# Reading substitutions in a minibinder for a minor tail protein

An aspartate just past the end of an exposed strand marks this site on the minor tail protein, offering both a negative charge and a backbone to pair with. Every structure here is computed, and every binding outcome is judged from those models rather than measured.

Target sequence: MANALYGKARQRFGNGEIDWVDDNVRAVLVDVADYTVAIDSHEFLSDIPSAAQVATTGNLTGKTNVLGVMDLDDFVFASVTGDPSEAIVFFKWTGSAATSPLISYHDTATGLPVTPNGGDVNIVIDSGSNKLFKL

Starting minibinder, 79 residues: QSHPPPDSPEARARRRALLRNMPAYGQPPNFNFLFIGDPEDEPPVEVPEAAKENSPEGWAEFRRVLAEYRRDKREERAA

Predicted complex (target, then binder):
Amino acid sequence: MANALYGKARQRFGNGEIDWVDDNVRAVLVDVADYTVAIDSHEFLSDIPSAAQVATTGNLTGKTNVLGVMDLDDFVFASVTGDPSEAIVFFKWTGSAATSPLISYHDTATGLPVTPNGGDVNIVIDSGSNKLFKL
Amino acid sequence: QSHPPPDSPEARARRRALLRNMPAYGQPPNFNFLFIGDPEDEPPVEVPEAAKENSPEGWAEFRRVLAEYRRDKREERAA
Repeated sequence: MANALYGKARQRFGNGEIDWVDDNVRAVLVDVADYTVAIDSHEFLSDIPSAAQVATTGNLTGKTNVLGVMDLDDFVFASVTGDPSEAIVFFKWTGSAATSPLISYHDTATGLPVTPNGGDVNIVIDSGSNKLFKL
Repeated sequence: QSHPPPDSPEARARRRALLRNMPAYGQPPNFNFLFIGDPEDEPPVEVPEAAKENSPEGWAEFRRVLAEYRRDKREERAA
């Protein structure tokens, strides 16, 4: 399985603390030279050092949850420069990195690692049965 | 022997598999493309030789596959 939910995210989904459809969800393009994921202990955006955060989206759109299968519109990281990046992380944005829960960590995808070239990095979400991920 | 219908689950799976092989395609400069999600096992597909060329013809094939894939997504969400 290329995708992994953070353990704390599985906990929050189970407790109704993340609403995929109605909460603000964003994505960050991550340089793993500066961030080693601890999937069962990392919890908030602030656990990802600023140096590892290569590009960040605003609020993502078109989010759906069908029988626990989470989907969203394709999106872009606009005009990206910086280091080669090996992961994309989705998170709930609450207004502060210290309280914004991490959701999922994706380090295996067609086109990763990506080397920024100043242009957009176009993210196309898998339309298969699992979409972005299935709880 | 017969080809799957154009809107069948098999045809849609084939288009996803073609898109999953897009890094082998010729692509325009200043274009980065990531296909992200939670995939499942799917039969392999052959990438057309025309799609591998870094030429206007190869780029047209890339754009066509991506457009068909996005149409699949729109139709699925509308259903």

That aspartate is target D126. The binder's strand, N32 to I36, pairs with the target from N122 to D126. The binder's first helix lies by target T110 and S127, and its second faces target D71, D73 and D74. Each mutant is compared with the reference, the best design so far, which is initially the starting sequence. Residues belong to the binder unless assigned to the target.

## 1. R77L

True or false: R77L strengthens predicted binding. False; it gets weaker. On the second helix, R77 forms salt bridges with target D71 and D73 and a hydrogen bond to the backbone of target L72. Leucine can do neither, which may explain why the mutant cannot be placed reliably on the target.

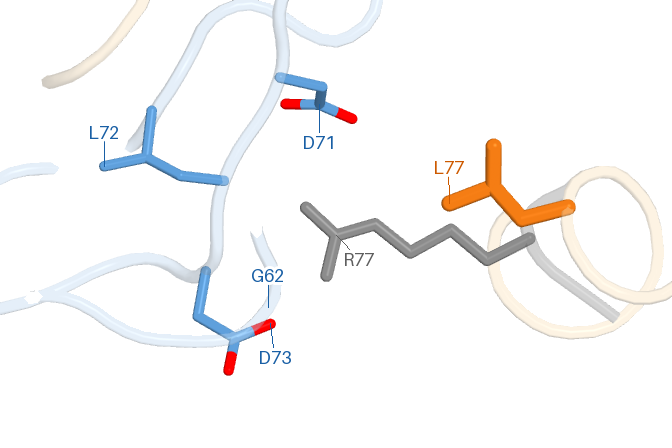
R77L overlaid on the reference pose near target D71, L72 and D73, with the old side chain gray, the new one orange and target residues blue. Throughout, dashed lines are the polar contacts of just the one model drawn; the description keeps to bonds found in a majority of the models.

## 2. I36R+Y69Q+R77E

Compared with the reference, does I36R+Y69Q+R77E improve modelled binding? No, it declines, and no dependable pose emerges. The strand's I36 had nestled against target I88 and I123, while the second helix's Y69 lay on target V124. Burying a charge, losing a ring and turning a glutamate toward aspartates could each contribute.

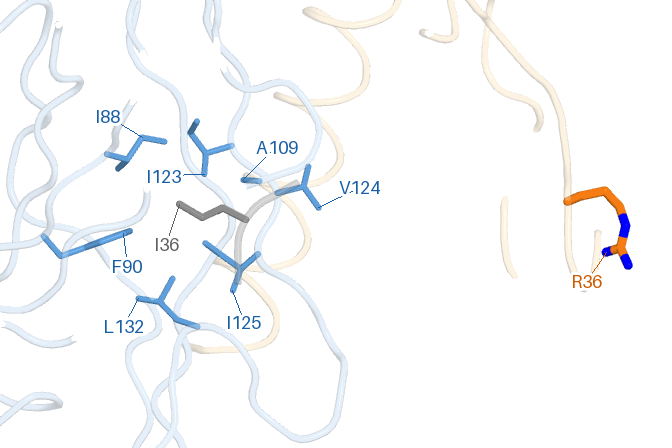
I36R overlaid on the reference pose near target I88, F90 and I123.

## 3. R16E+I36D

Claim: R16E+I36D is a better predicted binder than the reference. Agree or disagree? Disagree; it is predicted to bind worse, with its placement uncertain. R16, on the first helix, had rested on target S127 and G128. Glutamate there may repel target D126, and aspartate suits the hydrophobic surroundings of I36 poorly, but the effects are not separated.

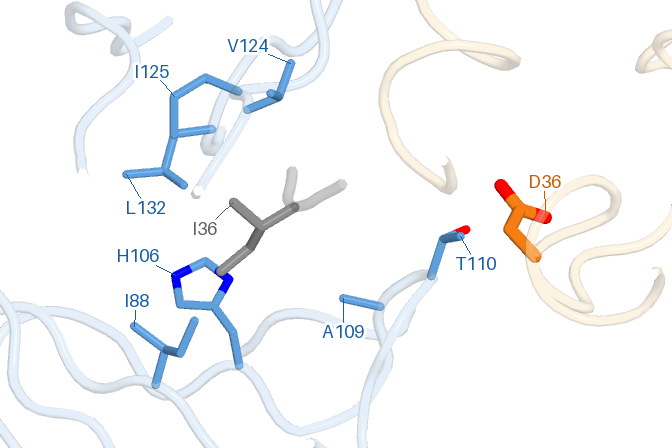
I36D overlaid on the reference pose near target I88, H106 and A109.

## 4. F33V+L34I+K73R

True or false: F33V+L34I+K73R strengthens computed binding. True, it improves, and this mutant becomes the reference. In the strand, V33 only grazes target V124, where F33 had packed, while I34 keeps the backbone pairing and adds target V121.

On the second helix, R73 retains lysine's salt bridge to target D74 and also reaches target D71 and the L72 backbone, plausibly through its broader charged tip. Meanwhile, R70 loses its bridge to target D74, and P23 leaves target T110. No single substitution can take the credit.

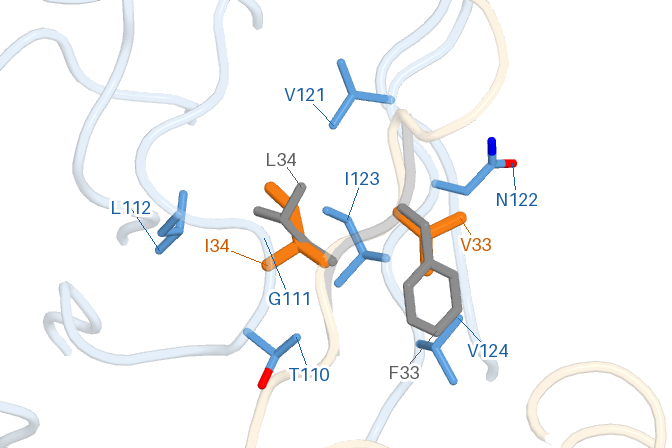
L34I and F33V beside target G111, V121, I123 and V124.

## 5. I36R+D38I

Does I36R+D38I improve on the reference's predicted binding? No, it declines sharply, leaving no trustworthy pose. I36 had filled a hydrophobic patch around target I88, F90 and L132, and the loop residue D38 had hydrogen-bonded through its backbone to target N130 and K131. Arginine probably fits that patch badly, though D38I may share the blame.

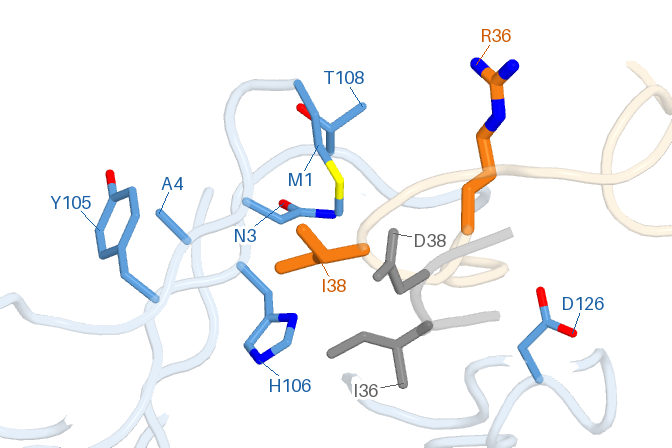
I36R+D38I overlaid on the reference pose near target N3, Y105, H106 and D126.

## 6. R73P

Claim: R73P binds better than the reference in the model. Agree or disagree? Disagree; predicted binding is far worse, and the pose is unresolved. Proline gives up the salt bridges to target D71 and D74. Lacking a backbone amide hydrogen, it may also distort the second helix.

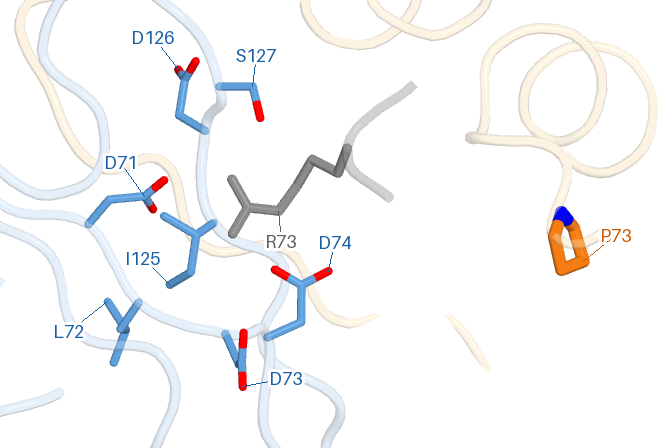
R73P overlaid on the reference pose near target D71, D74 and S127.

## 7. V65F

True or false: V65F strengthens modelled binding. False; it gets much weaker, with no reliable placement. V65, in the second helix, has no consistent contact with the target, so contacts do not explain this. A bulky ring might disturb the binder's own packing.

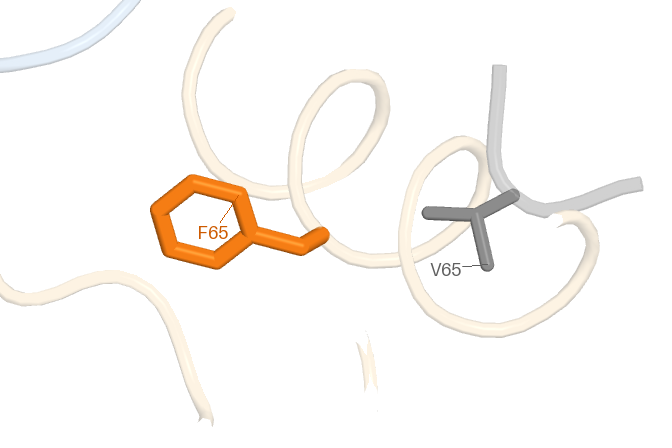
V65F overlaid on the reference pose, with no target residue close enough to draw.

## 8. L19F+F35P+R73A

Against the reference, is L19F+F35P+R73A expected to improve binding? No, a steep decline is predicted, and the pose is doubtful. The first helix's L19 only brushed target T110, whereas F35 made a backbone hydrogen bond with it. Proline could disrupt the strand, and alanine cannot replace the salt bridges of R73, so several causes are possible.

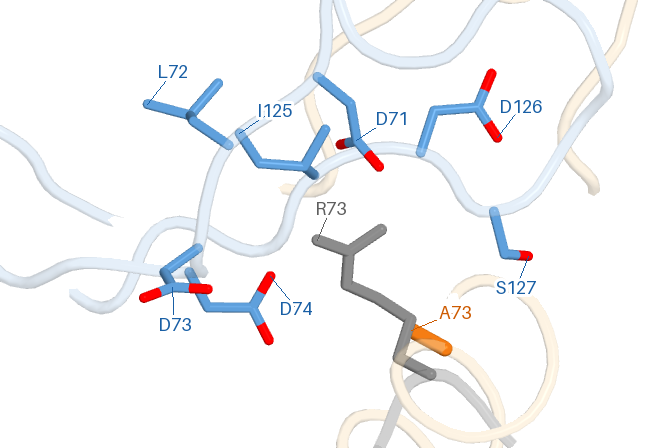
R73A beside target D71, D74 and S127.

## 9. I34F

Claim: I34F beats the reference in predicted binding. Agree or disagree? Disagree; it fares worse. I34 sat among target I88, L112, V114 and I123 and paired with the backbone of target N122 and V124. F34 instead bonds to the backbone of target T110, a link that F35 loses. The ring seems too large for the original seat, shifting the strand.

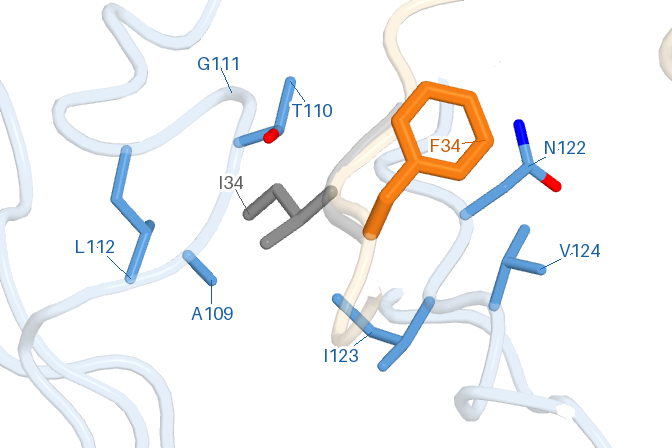
I34F beside target T110, L112 and V124.

## 10. R16H

True or false: R16H strengthens predicted binding. False; it gets much weaker, and no convincing complex forms. Histidine is shorter than arginine and mostly neutral, so it may lose both the reach to target S127 and G128 and the attraction to nearby target D126. The modest packing of R16 hardly explains so large a drop alone.

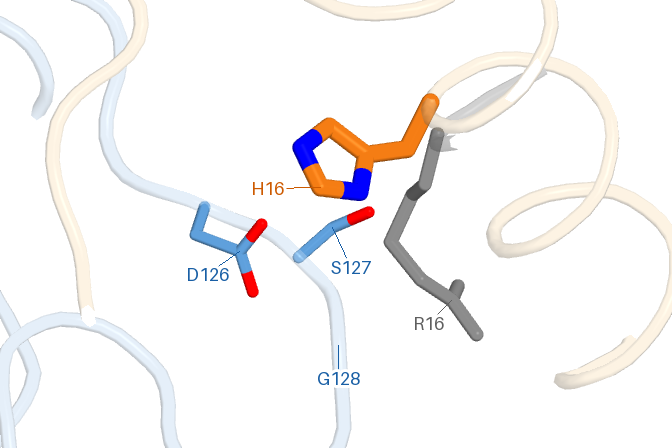
R16H beside target D126, S127 and G128.

## 11. E40R

Compared with the reference, does E40R improve computed binding? No, it is on a par, and E40 stays. This loop residue skims target N130 as glutamate, and target N3 and K134 as arginine. Some contacts lapse elsewhere, including R16 with target S127, but a position so loosely engaged apparently tolerates either charge.

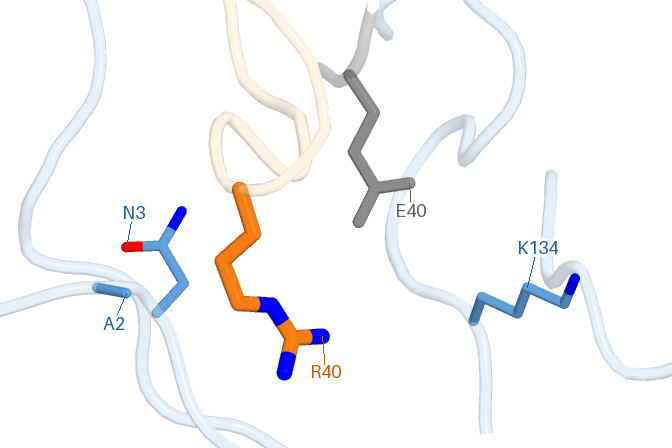
E40R near target A2, N3 and K134, with the reference overlaid on the mutant's pose.

## 12. L19Q

Claim: L19Q is a better modelled binder than the reference. Agree or disagree? Disagree; it is expected to bind worse. Both side chains touch target T110 only lightly. However, R16 comes away from target S127 and G128, and R20 loses its hydrogen bond to target T110. Although R70 regains its bridge to target D74, the polar glutamine may unsettle the first helix.

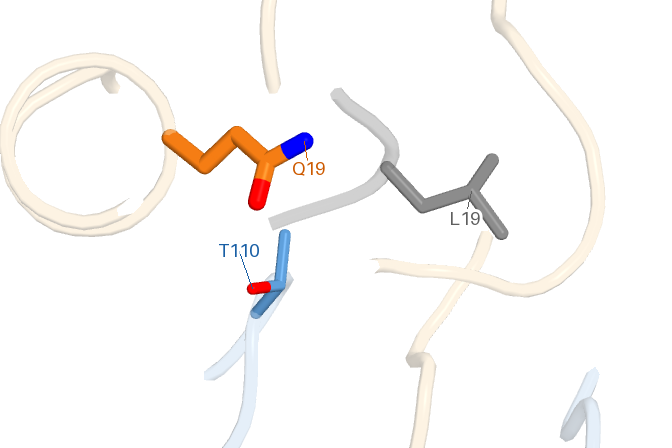
L19Q near target T110, with the reference overlaid on the mutant's pose.

## 13. R77Y

True or false: R77Y strengthens computed binding. False; it gets far weaker, and the binder's position becomes uncertain. Tyrosine can donate a hydrogen bond but cannot form salt bridges with target D71 and D73. Together with R77L, this suggests that the position needs positive charge.

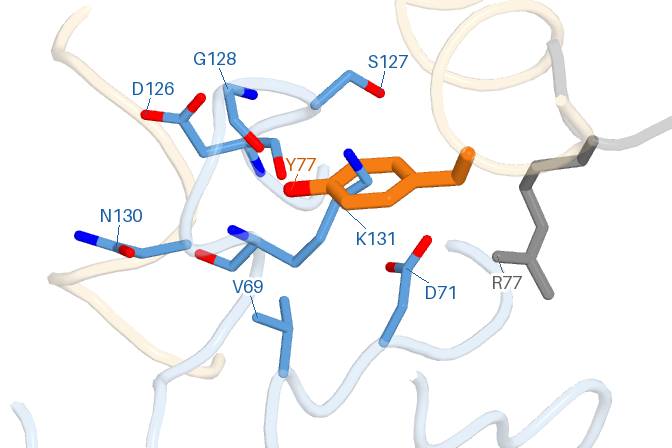
R77Y overlaid on the reference pose near target V69, D71 and K131.

## 14. R20E

Does R20E improve predicted binding over the reference? No, it declines, without a settled pose. From the first helix, R20 forms a salt bridge with target D126. Glutamate would put like charges together, probably turning attraction into repulsion.

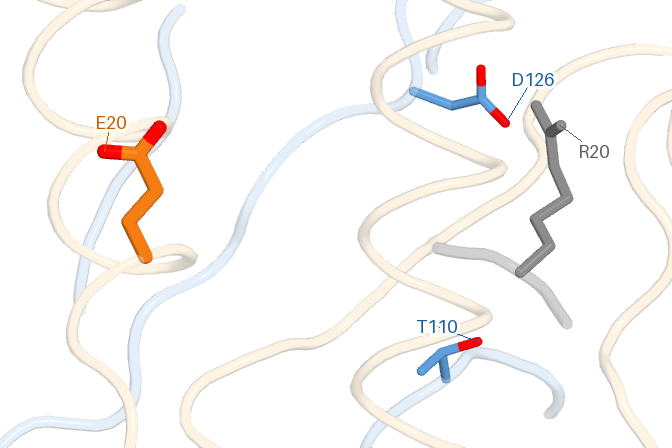
R20E overlaid on the reference pose near target T110 and D126.

## 15. R73F

Claim: R73F surpasses the reference in modelled binding. Agree or disagree? Disagree; it does far worse and has no credible pose. Phenylalanine fits a helix better than proline does, yet offers target D71 and D74 neither charge nor hydrogen bonds. Losing those polar contacts is the likely thread common to both mutants.

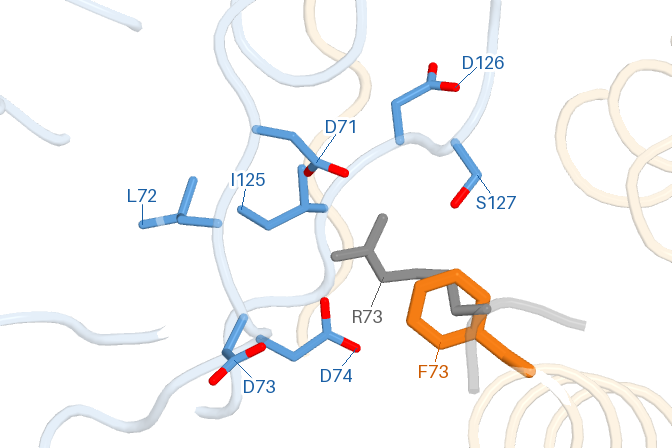
R73F overlaid on the reference pose near target D71, D74 and I125.

## 16. L66I+R73Y+R77P

True or false: L66I+R73Y+R77P strengthens predicted binding. False; it gets much weaker, and the complex is poorly defined. L66 had leaned on target V124, while the arginines engaged target D71, D73 and D74. Losing both charges and putting proline in the second helix are plausible causes; the share of L66I is unknown.

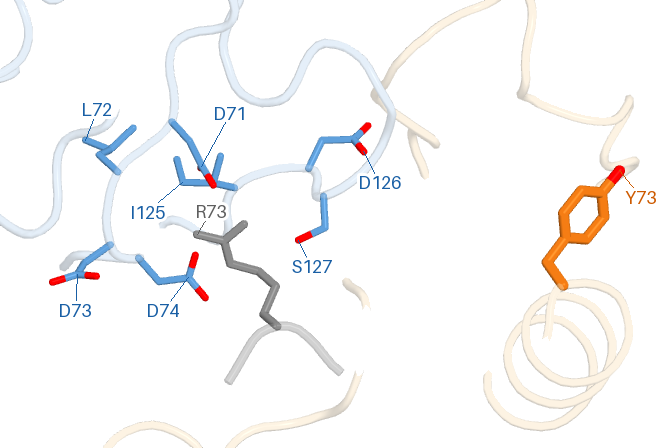
R73Y overlaid on the reference pose near target D71, D73 and D74.

## 17. I34L+F35M

Compared with the reference, does I34L+F35M improve modelled binding? Yes, it improves, and both substitutions are carried forward. L34, the starting residue, keeps the strand pairing and most of isoleucine's packing, though not with target I88. M35 preserves the contacts of F35 and also settles against target T110, while I36 sheds some packing. Flexible methionine may fit more easily, but neither substitution is tested alone.

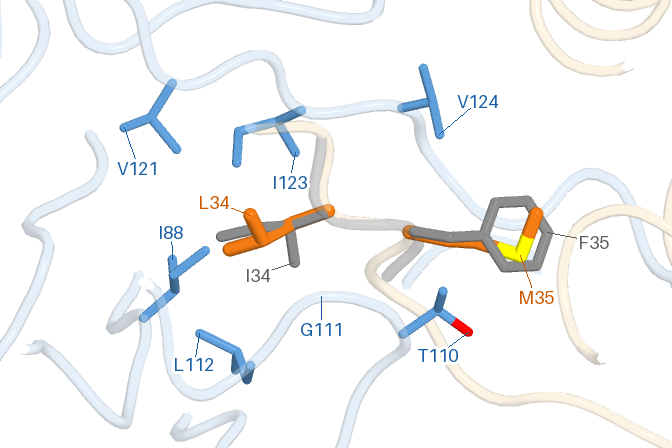
I34L+F35M beside target T110, L112, I123 and V124.

## 18. P23I

Claim: P23I is a better predicted binder than the reference. Agree or disagree? Agree; it is predicted to bind far better and is kept. P23 had no lasting target contact, whereas I23 rests against target T110. R20 now packs there too, R16 gains a salt bridge with target D126, and N32 bonds to the backbone of target T115. Replacing proline with a larger hydrophobic residue may seat the whole first helix better.

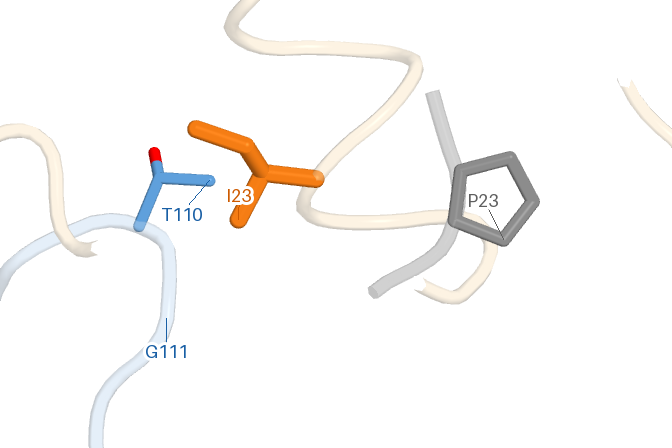
P23I near target T110 and G111, with the previous reference overlaid on the mutant's pose.

## What this target wants from a binder

The best design overall carries P23I+F33V+F35M+K73R. Its modelled interface is confident, and its predicted binding is far better than that of the start.

Final sequence: QSHPPPDSPEARARRRALLRNMIAYGQPPNFNVLMIGDPEDEPPVEVPEAAKENSPEGWAEFRRVLAEYRRDRREERAA

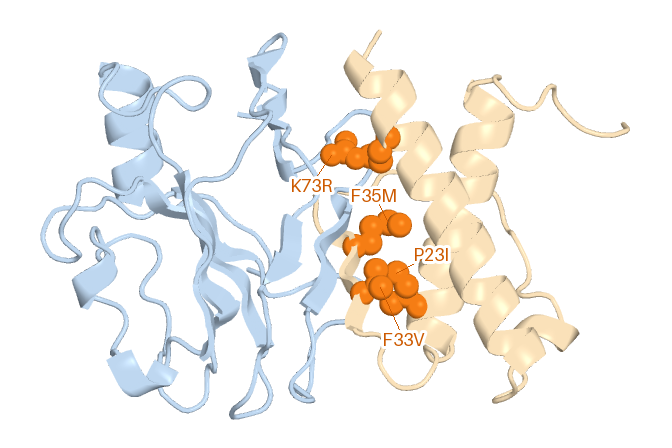
The whole final complex, with the target pale blue, the binder pale orange and side chains that differ from the start shown as orange spheres.

The predictions favor a binder strand that pairs with target N122, V124 and D126, with leucine or isoleucine at 34 and isoleucine at 36 covering the neighboring hydrophobic patch. V33 and M35 suit this strand, though neither is tested alone. Phenylalanine at 34 is disfavored, as are combinations that put a charge at 36 or proline at 35.

On the second helix, the models favor arginines at 73 and 77 facing target D71, D73 and D74; every mutant that removes either charge does worse. They also prefer valine to phenylalanine at 65, away from the target.

On the first helix, they favor R16 and R20 beside target D126, leucine over glutamine at 19, and isoleucine over proline at 23, against target T110. Histidine at 16 and glutamate at 20 are best avoided, while loop position 40 appears to accept either charge.